A nanobody against Shewanella glycerate kinase

A tryptophan on a beta strand was the most distinctive residue of the site examined on glycerate kinase from Shewanella. The target sequence, which may be a single domain of the enzyme, was: MQYRIYILDVSPWGCGFQGEVAAQCDNGAPVWFYYQGNDQQAKQRFPINQWVTVELFGRLAKANLQTDIIEHRQSLQFPKHNCHFEASGQIVEITQTPDDTVYLLRSSFTLPFDNELGTSPISRGHWVNVTGELWATNWQT

The starting binder was a nanobody (VHH) with the sequence: QVQLQESGGGLVQAGGSLRLSCAASGSIISLYAVTWYRQAPGKQREWVATMGSDGSTMYASSVEGRFTLSRDNAKNTVYLQMNSLKPEDTAVYYCNLLIGEVHYWGQGTQVTVSS

Backbone model:
């Protein structure tokens, strides 16, 4: 899934292989996400003070059914650190591949995620709360 | 047309506090993301903090734990509470309102932190 985001800051982790980006989506939501790549590649891919298009994916994610069916919630929130996300919304698509299952969450954004840490069956139409790590996935040349 | 006005800047000693205000024309502050930037002489404008339209907040690592965003929707104003100020916080502070893909800027307010 592609998103238009405005780059606020890029913070390499010092290992030379990954880091984090602070950005702002076109609907106003702030977002942190992880990237893989060296500092030079990161600055070229995520130029500060510019709009870019990025593919984001929820990894090591866990979805749980919403227990309050009277008041379904749609939100996407980020902790202050660690590029983790918290989202609430409805599962609108599930795609099976030979290697994985991808769930599409409709929230304030539409976000694909892997439900790798999920323990309950999740079906299309379910309202869920999801936590996980947010990663840029279009790190190709 | 959208108009933004920053206020609350001034001269303060290191370790002091200031509260900056960003007021918008109309009742639009809660509809859009509000971002604070700062620019020191001879440096690029740098991101400081963002409040999303949903009230979520995000801070640059250099200010996290010291600066706090808040919002008063009735006054159509976003505040930046700046505590434990350091000389390196000296800059012109700008607020920015994002509507669609267009950024609207205020005129800026000077913050000077002396040691």
């Amino acid at each position: 899934m592609q998103y238009r985001i405005y780059i606020l800051d890029v913070s390499p982790w010092g290992c030379g292989f990954q880091g984090e980006v602070a950005a702002q989506c076109d609907n106003g939501a702030p977002v942190w996400f992880y990237y893989q790549g060296n500092d030079q590649q990161a600055k070229q891919r995520f130029p500060i003070n510019q709009w870019v298009t990025v593919e984001l994916f929820g990894r090591l994610a866990k979805a749980n059914l919403q227990t309050d069916i009277i008041e379904h919630r749609q939100s996407l929130q980020f902790p202050k650190h660690n590029c983790h996300f918290e989202a609430s919304g409805q599962i609108v698509e599930i795609t099976q591949t030979p290697d994985d299952t991808v769930y599409l969450l409709r929230s304030s954004f539409t976000l694909p995620f892997d439900n790798e840490l999920g323990t309950s069956p999740i079906s299309r139409g379910h309202w869920v709360n999801v936590t996980g790590e947010l990663w840029a996935t279009n790190w190709q040349t | 047309q959208v108009q933004l006005q920053e206020s609350g800047g001034g001269l303060v000693q290191a370790g002091g506090s200031l509260r900056l205000s960003c007021a918008a024309s109309g009742s639009i502050i809660s509809l859009y993301a509000v971002t604070w930037y700062r620019q020191a002489p001879g440096k690029q404008r740098e991101w400081v903090a963002t409040m999303g339209s949903d009230g979520s907040t995000m801070y640059a690592s250099s200010v996290e734990g010291r600066f706090t965003l808040s919002r008063d929707n009735a006054k159509n104003t976003v505040y930046l509470q700046m505590n434990s100020l350091k000389p390196e916080d000296t800059a012109v502070y700008y607020c920015n309102l994002l509507i669609g893909e267009v950024h609207y800027w205020g005129q800026g307010t000077q913050v000077t932190v002396s040691s």

All structures and outcomes described here came from computational prediction, and none was measured. Residues were numbered sequentially along each chain, without an antibody numbering scheme.

The first design changed the binder's His103 to Phe, in CDR3. The histidine had no contacts that could be assigned, because the starting nanobody could not be placed reliably on the target. The variant was a better predicted binder and became the current lead. Phe103 lay against the target's Tyr6 and Trp51, and a nonpolar ring probably suited these aromatic neighbours better than the smaller, more polar imidazole.

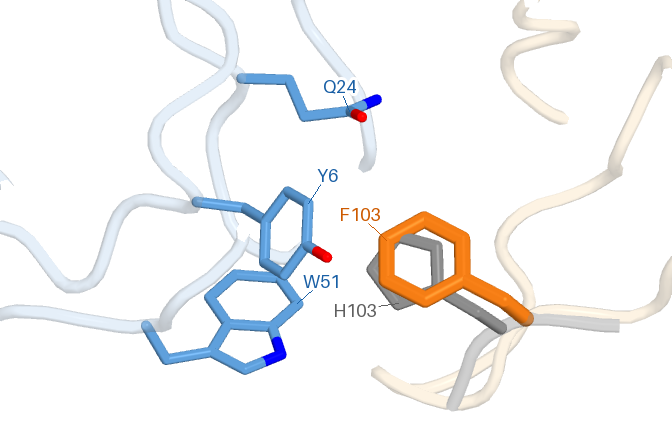
His103 to Phe beside target Tyr6, Gln24 and Trp51, with the old side chain in gray, the new one in orange and the target's residues in blue. Dashes in these pictures mark polar contacts in a single prediction; the text follows the consensus of the predictions, so the two can differ.

Next came Met58 to Ile in CDR2, where the methionine had rested against the target's Ala22, Pro30, Val31 and Trp32. Predicted binding was far poorer, and the current lead stayed. No dependable pose emerged. Both residues are hydrophobic, so shape was the likely problem: a flexible methionine can follow a surface that the shorter, branched isoleucine may not fit.

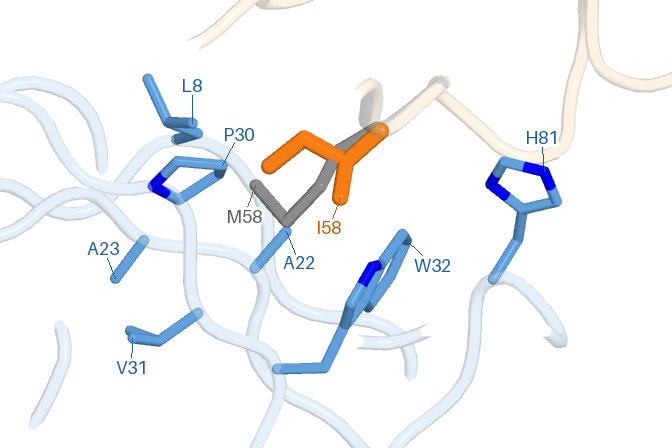
Met58 to Ile, overlaid on the earlier design's pose, near target Ala22, Pro30, Val31 and Trp32.

In CDR1, a design took Ala33 to Glu. The alanine's methyl group had touched the target's Gly28. This gave a far poorer predicted binder and was dropped. The model could not place it with confidence, perhaps because a long, charged side chain had no room so close to the target's backbone.

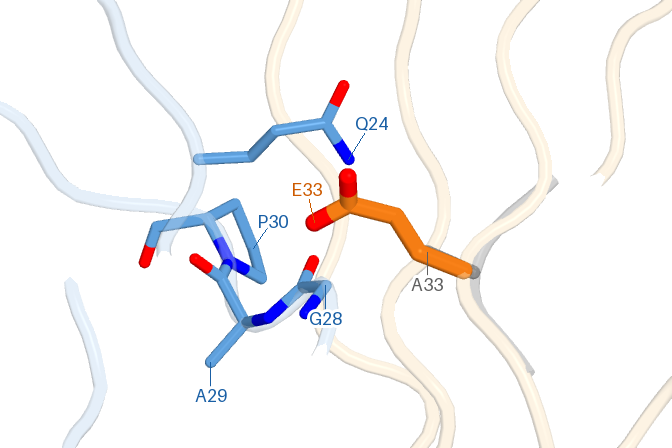
Ala33 to Glu, overlaid on the earlier design's pose, near target Gln24, Gly28, Ala29 and Pro30.

Leu98 to Ile altered a CDR3 residue that had contacted the target's Gln24 and Trp51. The result was a poorer predicted binder, so leucine stayed. Ile98 kept both partners and also reached Gly28, which meant the contacts did not explain the decline.

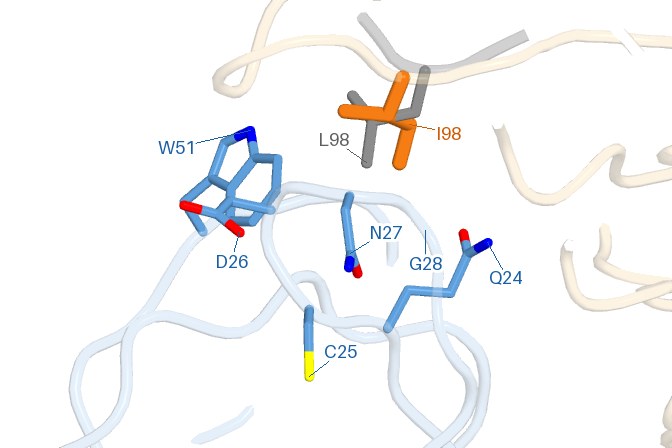
Leu98 to Ile, with target Gln24, Asp26, Gly28 and Trp51.

Another CDR3 design changed Phe103 to Ile, replacing the ring that lay against the target's Tyr6 and Trp51. It was a far poorer predicted binder and was set aside. Its position on the target became uncertain. Histidine, polar but aromatic, and isoleucine, nonpolar but aliphatic, had both fallen short, suggesting that this spot called for a side chain that was both flat and nonpolar.

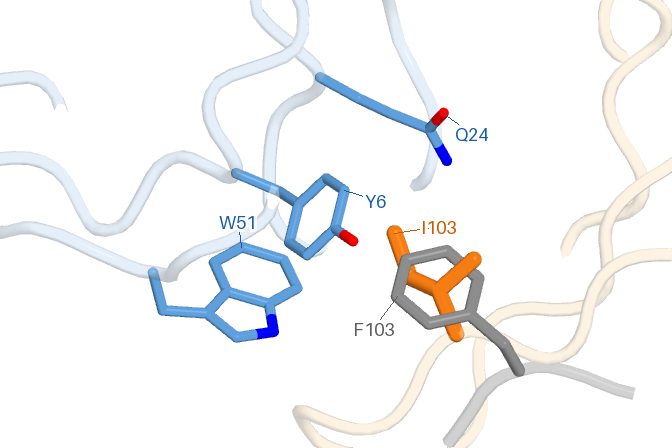
Phe103 to Ile, with target Tyr6, Gln24 and Trp51.

The replacement Thr50 to Ile fell in CDR2, where the threonine had only grazed the target's Leu8 and Gln24. A better predicted binder resulted and took over as the current lead. Ile50 made fuller contact with both residues and with Pro30. Isoleucine keeps threonine's branching but exchanges the hydroxyl for an ethyl group, which probably filled the space between the target's leucine and proline.

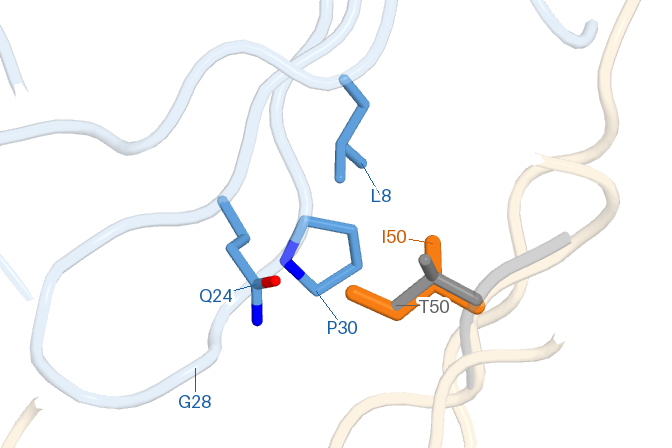
Thr50 to Ile, with target Leu8, Gln24, Gly28 and Pro30.

Further along CDR2 came Tyr59 to Ile. The tyrosine had leaned on His81, in a target loop. This design was a better predicted binder and became the current lead, carrying Phe103 and Ile50 with it. Ile59 still touched His81 and now also hydrogen-bonded to it through the binder's backbone. Elsewhere, the framework residue Arg45 gained a hydrogen bond to the target's Asn49, and the binder's Met58 reached the target's Phe78. A more compact side chain may have let this stretch of the binder settle closer to the loop.

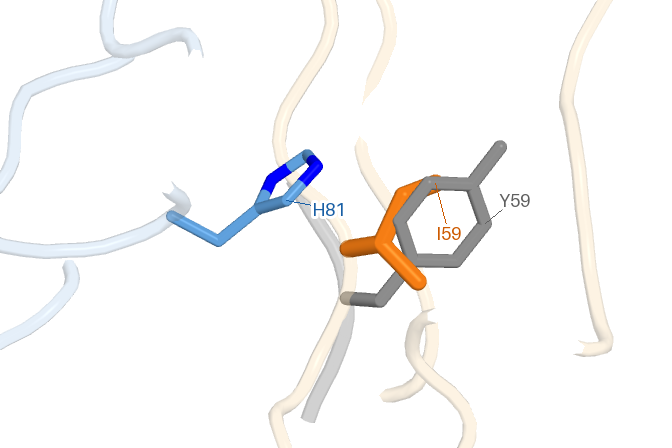
Tyr59 to Ile beside target His81.

The following design returned Ile50 to Thr, removing the side chain that sat against the target's Leu8, Gln24 and Pro30. Predicted binding became far poorer, and isoleucine was retained. Thr50 merely brushed those residues, and the binder lost both Arg45's bond to Asn49 and Met58's contact with Phe78. Nonpolar bulk at position 50 therefore seemed to help seat other parts of the interface too.

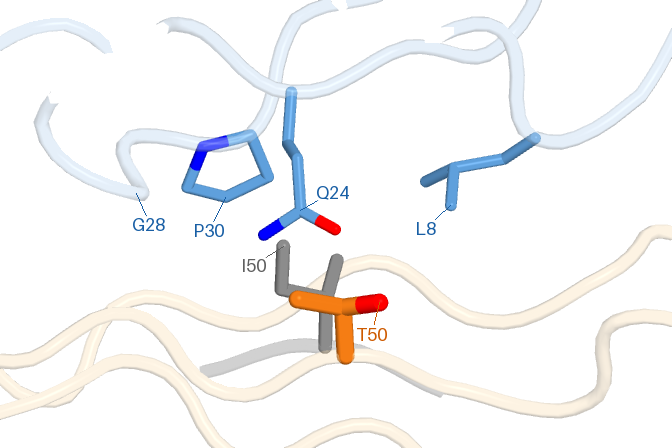
Ile50 to Thr, with target Leu8, Gln24, Gly28 and Pro30.

Ser53 to Pro changed a CDR2 residue that had no consistent contact with the target. The variant was a poorer predicted binder and was not kept. Pro53 touched the target's Gly28, but the binder's Ile50 left Leu8, Met58 left Phe78, and Arg45 lost its bond to Asn49. Proline restricts the backbone and may have bent the loop enough to disturb its neighbours.

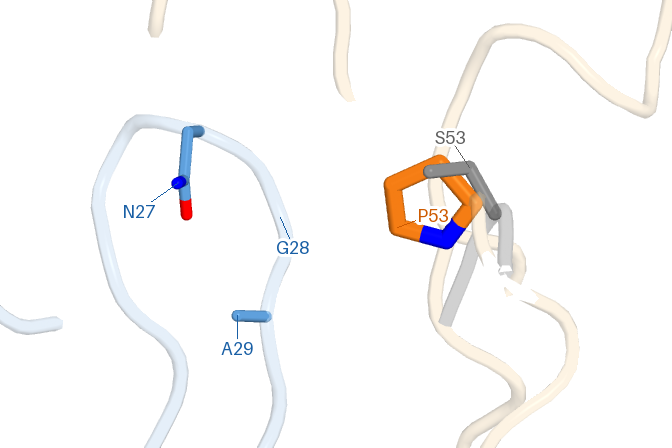
Ser53 to Pro, with target Asn27, Gly28 and Ala29.

With Ala33 to Gly, CDR1 gave up the methyl group that touched the target's Gly28. This was a poorer predicted binder, and the current lead stood. Gly33 formed a backbone-to-backbone hydrogen bond with the target's Asn27. The binder's Tyr32 also met Asn27, Thr35 hydrogen-bonded to Gln24, and Leu98 reached Asp26. In exchange, its Trp47 left Ala22, Met58 left Phe78, and Arg45 no longer bonded to Asn49. The binder appeared to have tipped toward the Asn27 loop. Taken with the glutamate result, this suggested that alanine was a spacer of suitable size.

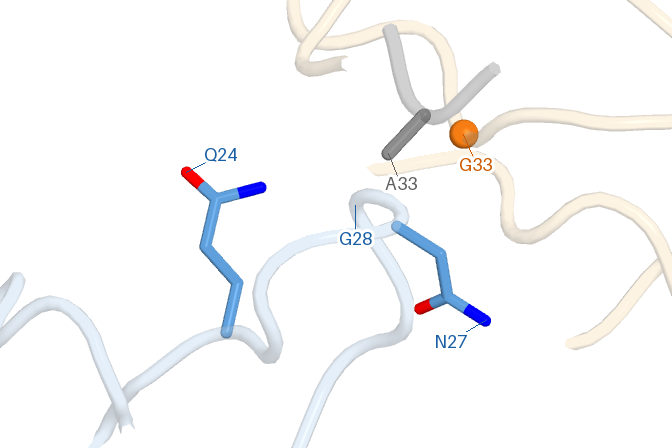
Ala33 to Gly, with target Gln24, Asn27 and Gly28.

Leu98 to Ile was then tried on the current lead, whose leucine still contacted the target's Gln24 and Trp51. Again the predicted binder was poorer, and leucine stayed. Ile98 added contacts with Asp26 and Gly28, the binder's Gly100 and Glu101 formed backbone-to-backbone hydrogen bonds with Asp26, and Thr35 bonded to Gln24. However, Met58 lost the target's Val31 and Phe78, and Arg45 lost Asn49. Branching next to the backbone may have reshaped CDR3 at a cost to the overall fit.

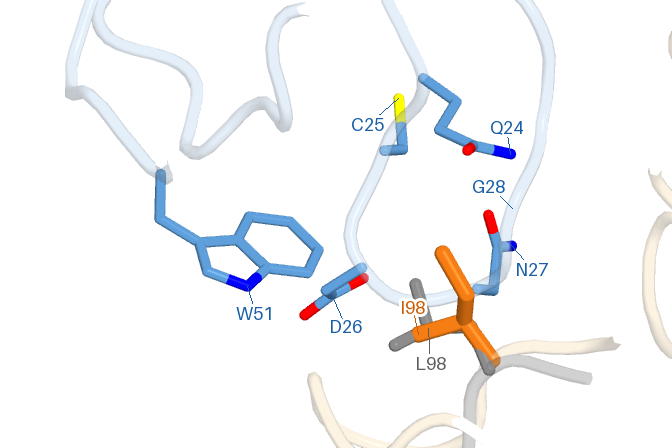
Leu98 to Ile in the later background, with target Gln24, Asp26, Gly28 and Trp51.

Also in CDR3, a design changed Glu101 to Trp. The glutamate had formed a salt bridge with the target's Arg4 and touched Trp51, while lying against the like-charged Asp26. The outcome was a far poorer predicted binder, which was discarded. No trustworthy pose remained. Losing the salt bridge, adding a bulky indole, or both probably outweighed any relief from repulsion by Asp26.

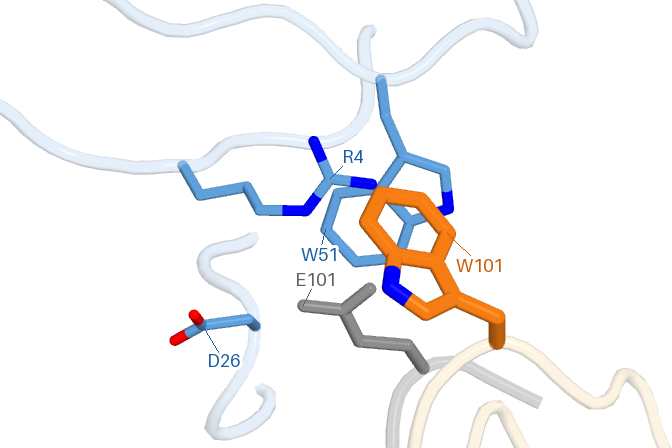
Glu101 to Trp, overlaid on the earlier design's pose, near target Arg4, Asp26 and Trp51.

Ile59 to Ser replaced the CDR2 residue that touched the target's His81 and bonded to it through the backbone. It proved a poorer predicted binder and was not adopted. Ser59 lost His81 and only skimmed the target's Trp32, while the Arg45 bond to Asn49 and the Met58 contact with Phe78 disappeared. Serine has the same backbone groups, so the isoleucine side chain had probably helped position them.

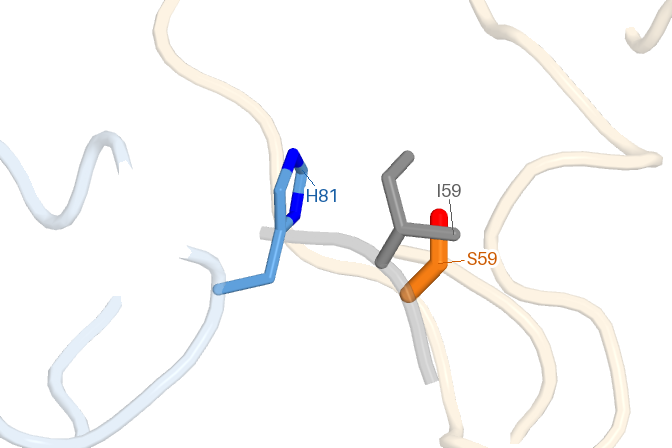
Ile59 to Ser beside target His81.

Ser56 to His enlarged a CDR2 residue that had made only glancing contact with the target's Pro30, Leu76 and Gln77. The design was neither a better nor a poorer predicted binder to any clear degree, and the current lead was kept. His56 lay against Gln77 and Phe78 and hydrogen-bonded to the backbone of Phe78. Meanwhile, the binder's Arg45 lost its bond to Asn49, and Glu101 no longer packed against Arg4. Gains and losses may have cancelled.

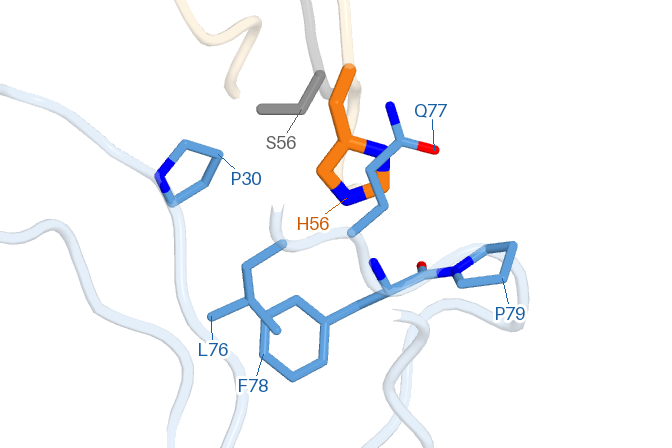
Ser56 to His, with target Pro30, Leu76, Gln77, Phe78 and Pro79.

Ile59 to Met put a flexible hydrophobic chain in place of the isoleucine that contacted and backbone-bonded to the target's His81. A poorer predicted binder came of it, so isoleucine remained. Met59 only brushed Trp32 and His81, the backbone bond was gone, and Met58 lost the target's Phe78. Since tyrosine, serine and methionine all trailed isoleucine, its compact, branched shape probably mattered more than size or hydrophobicity alone.

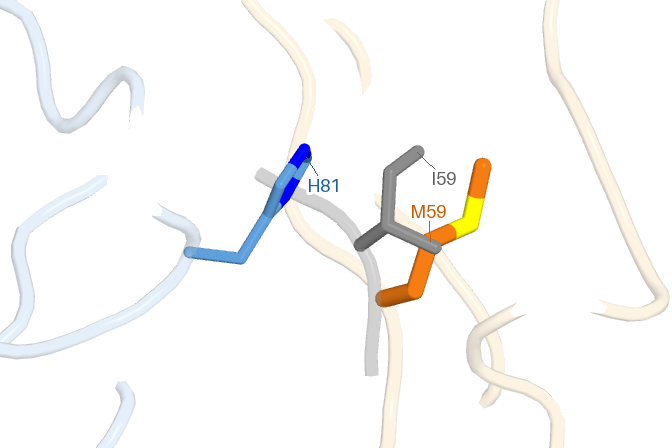
Ile59 to Met beside target His81.

The best design overall combined His103 to Phe, Thr50 to Ile and Tyr59 to Ile. It was a far better predicted binder than the start, although its modelled interface was only moderately confident. Its sequence was: QVQLQESGGGLVQAGGSLRLSCAASGSIISLYAVTWYRQAPGKQREWVAIMGSDGSTMIASSVEGRFTLSRDNAKNTVYLQMNSLKPEDTAVYYCNLLIGEVFYWGQGTQVTVSS

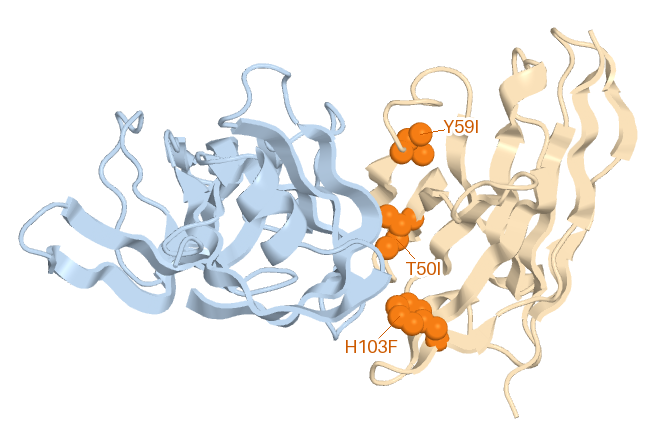
The whole final complex, with the target in pale blue, the binder in pale orange and the side chains that differ from the start as orange spheres.

The predictions favored a binder that covered the target's strands with closely fitted nonpolar side chains. In CDR3, that meant phenylalanine at 103 against the target's Tyr6, Gln24 and Trp51, leucine at 98 against Gln24 and Trp51, and glutamate at 101 paired with Arg4. In CDR2, it meant isoleucine at 50 over Leu8 and Pro30, methionine at 58 across Ala22, Pro30, Val31, Trp32 and Phe78, and isoleucine at 59 beside His81. A small alanine at 33 suited the approach to Gly28. The framework also took part, though it was never varied: the binder's Trp47 met Leu8, Asp9, Ala22 and Trp32, Arg45 bonded to Asn49, and Glu64 touched His81.

The predictions disfavored isoleucine at binder positions 58, 98 and 103, histidine at 103, threonine at 50, proline at 53, tryptophan at 101, glutamate or glycine at 33, and tyrosine, serine or methionine at 59. Extra contacts with the target's loop from Asp26 to Gly28 brought no predicted benefit. What the models favored was keeping CDR2 seated against the strands and the Phe78 and His81 loop while CDR3 held on to Trp51.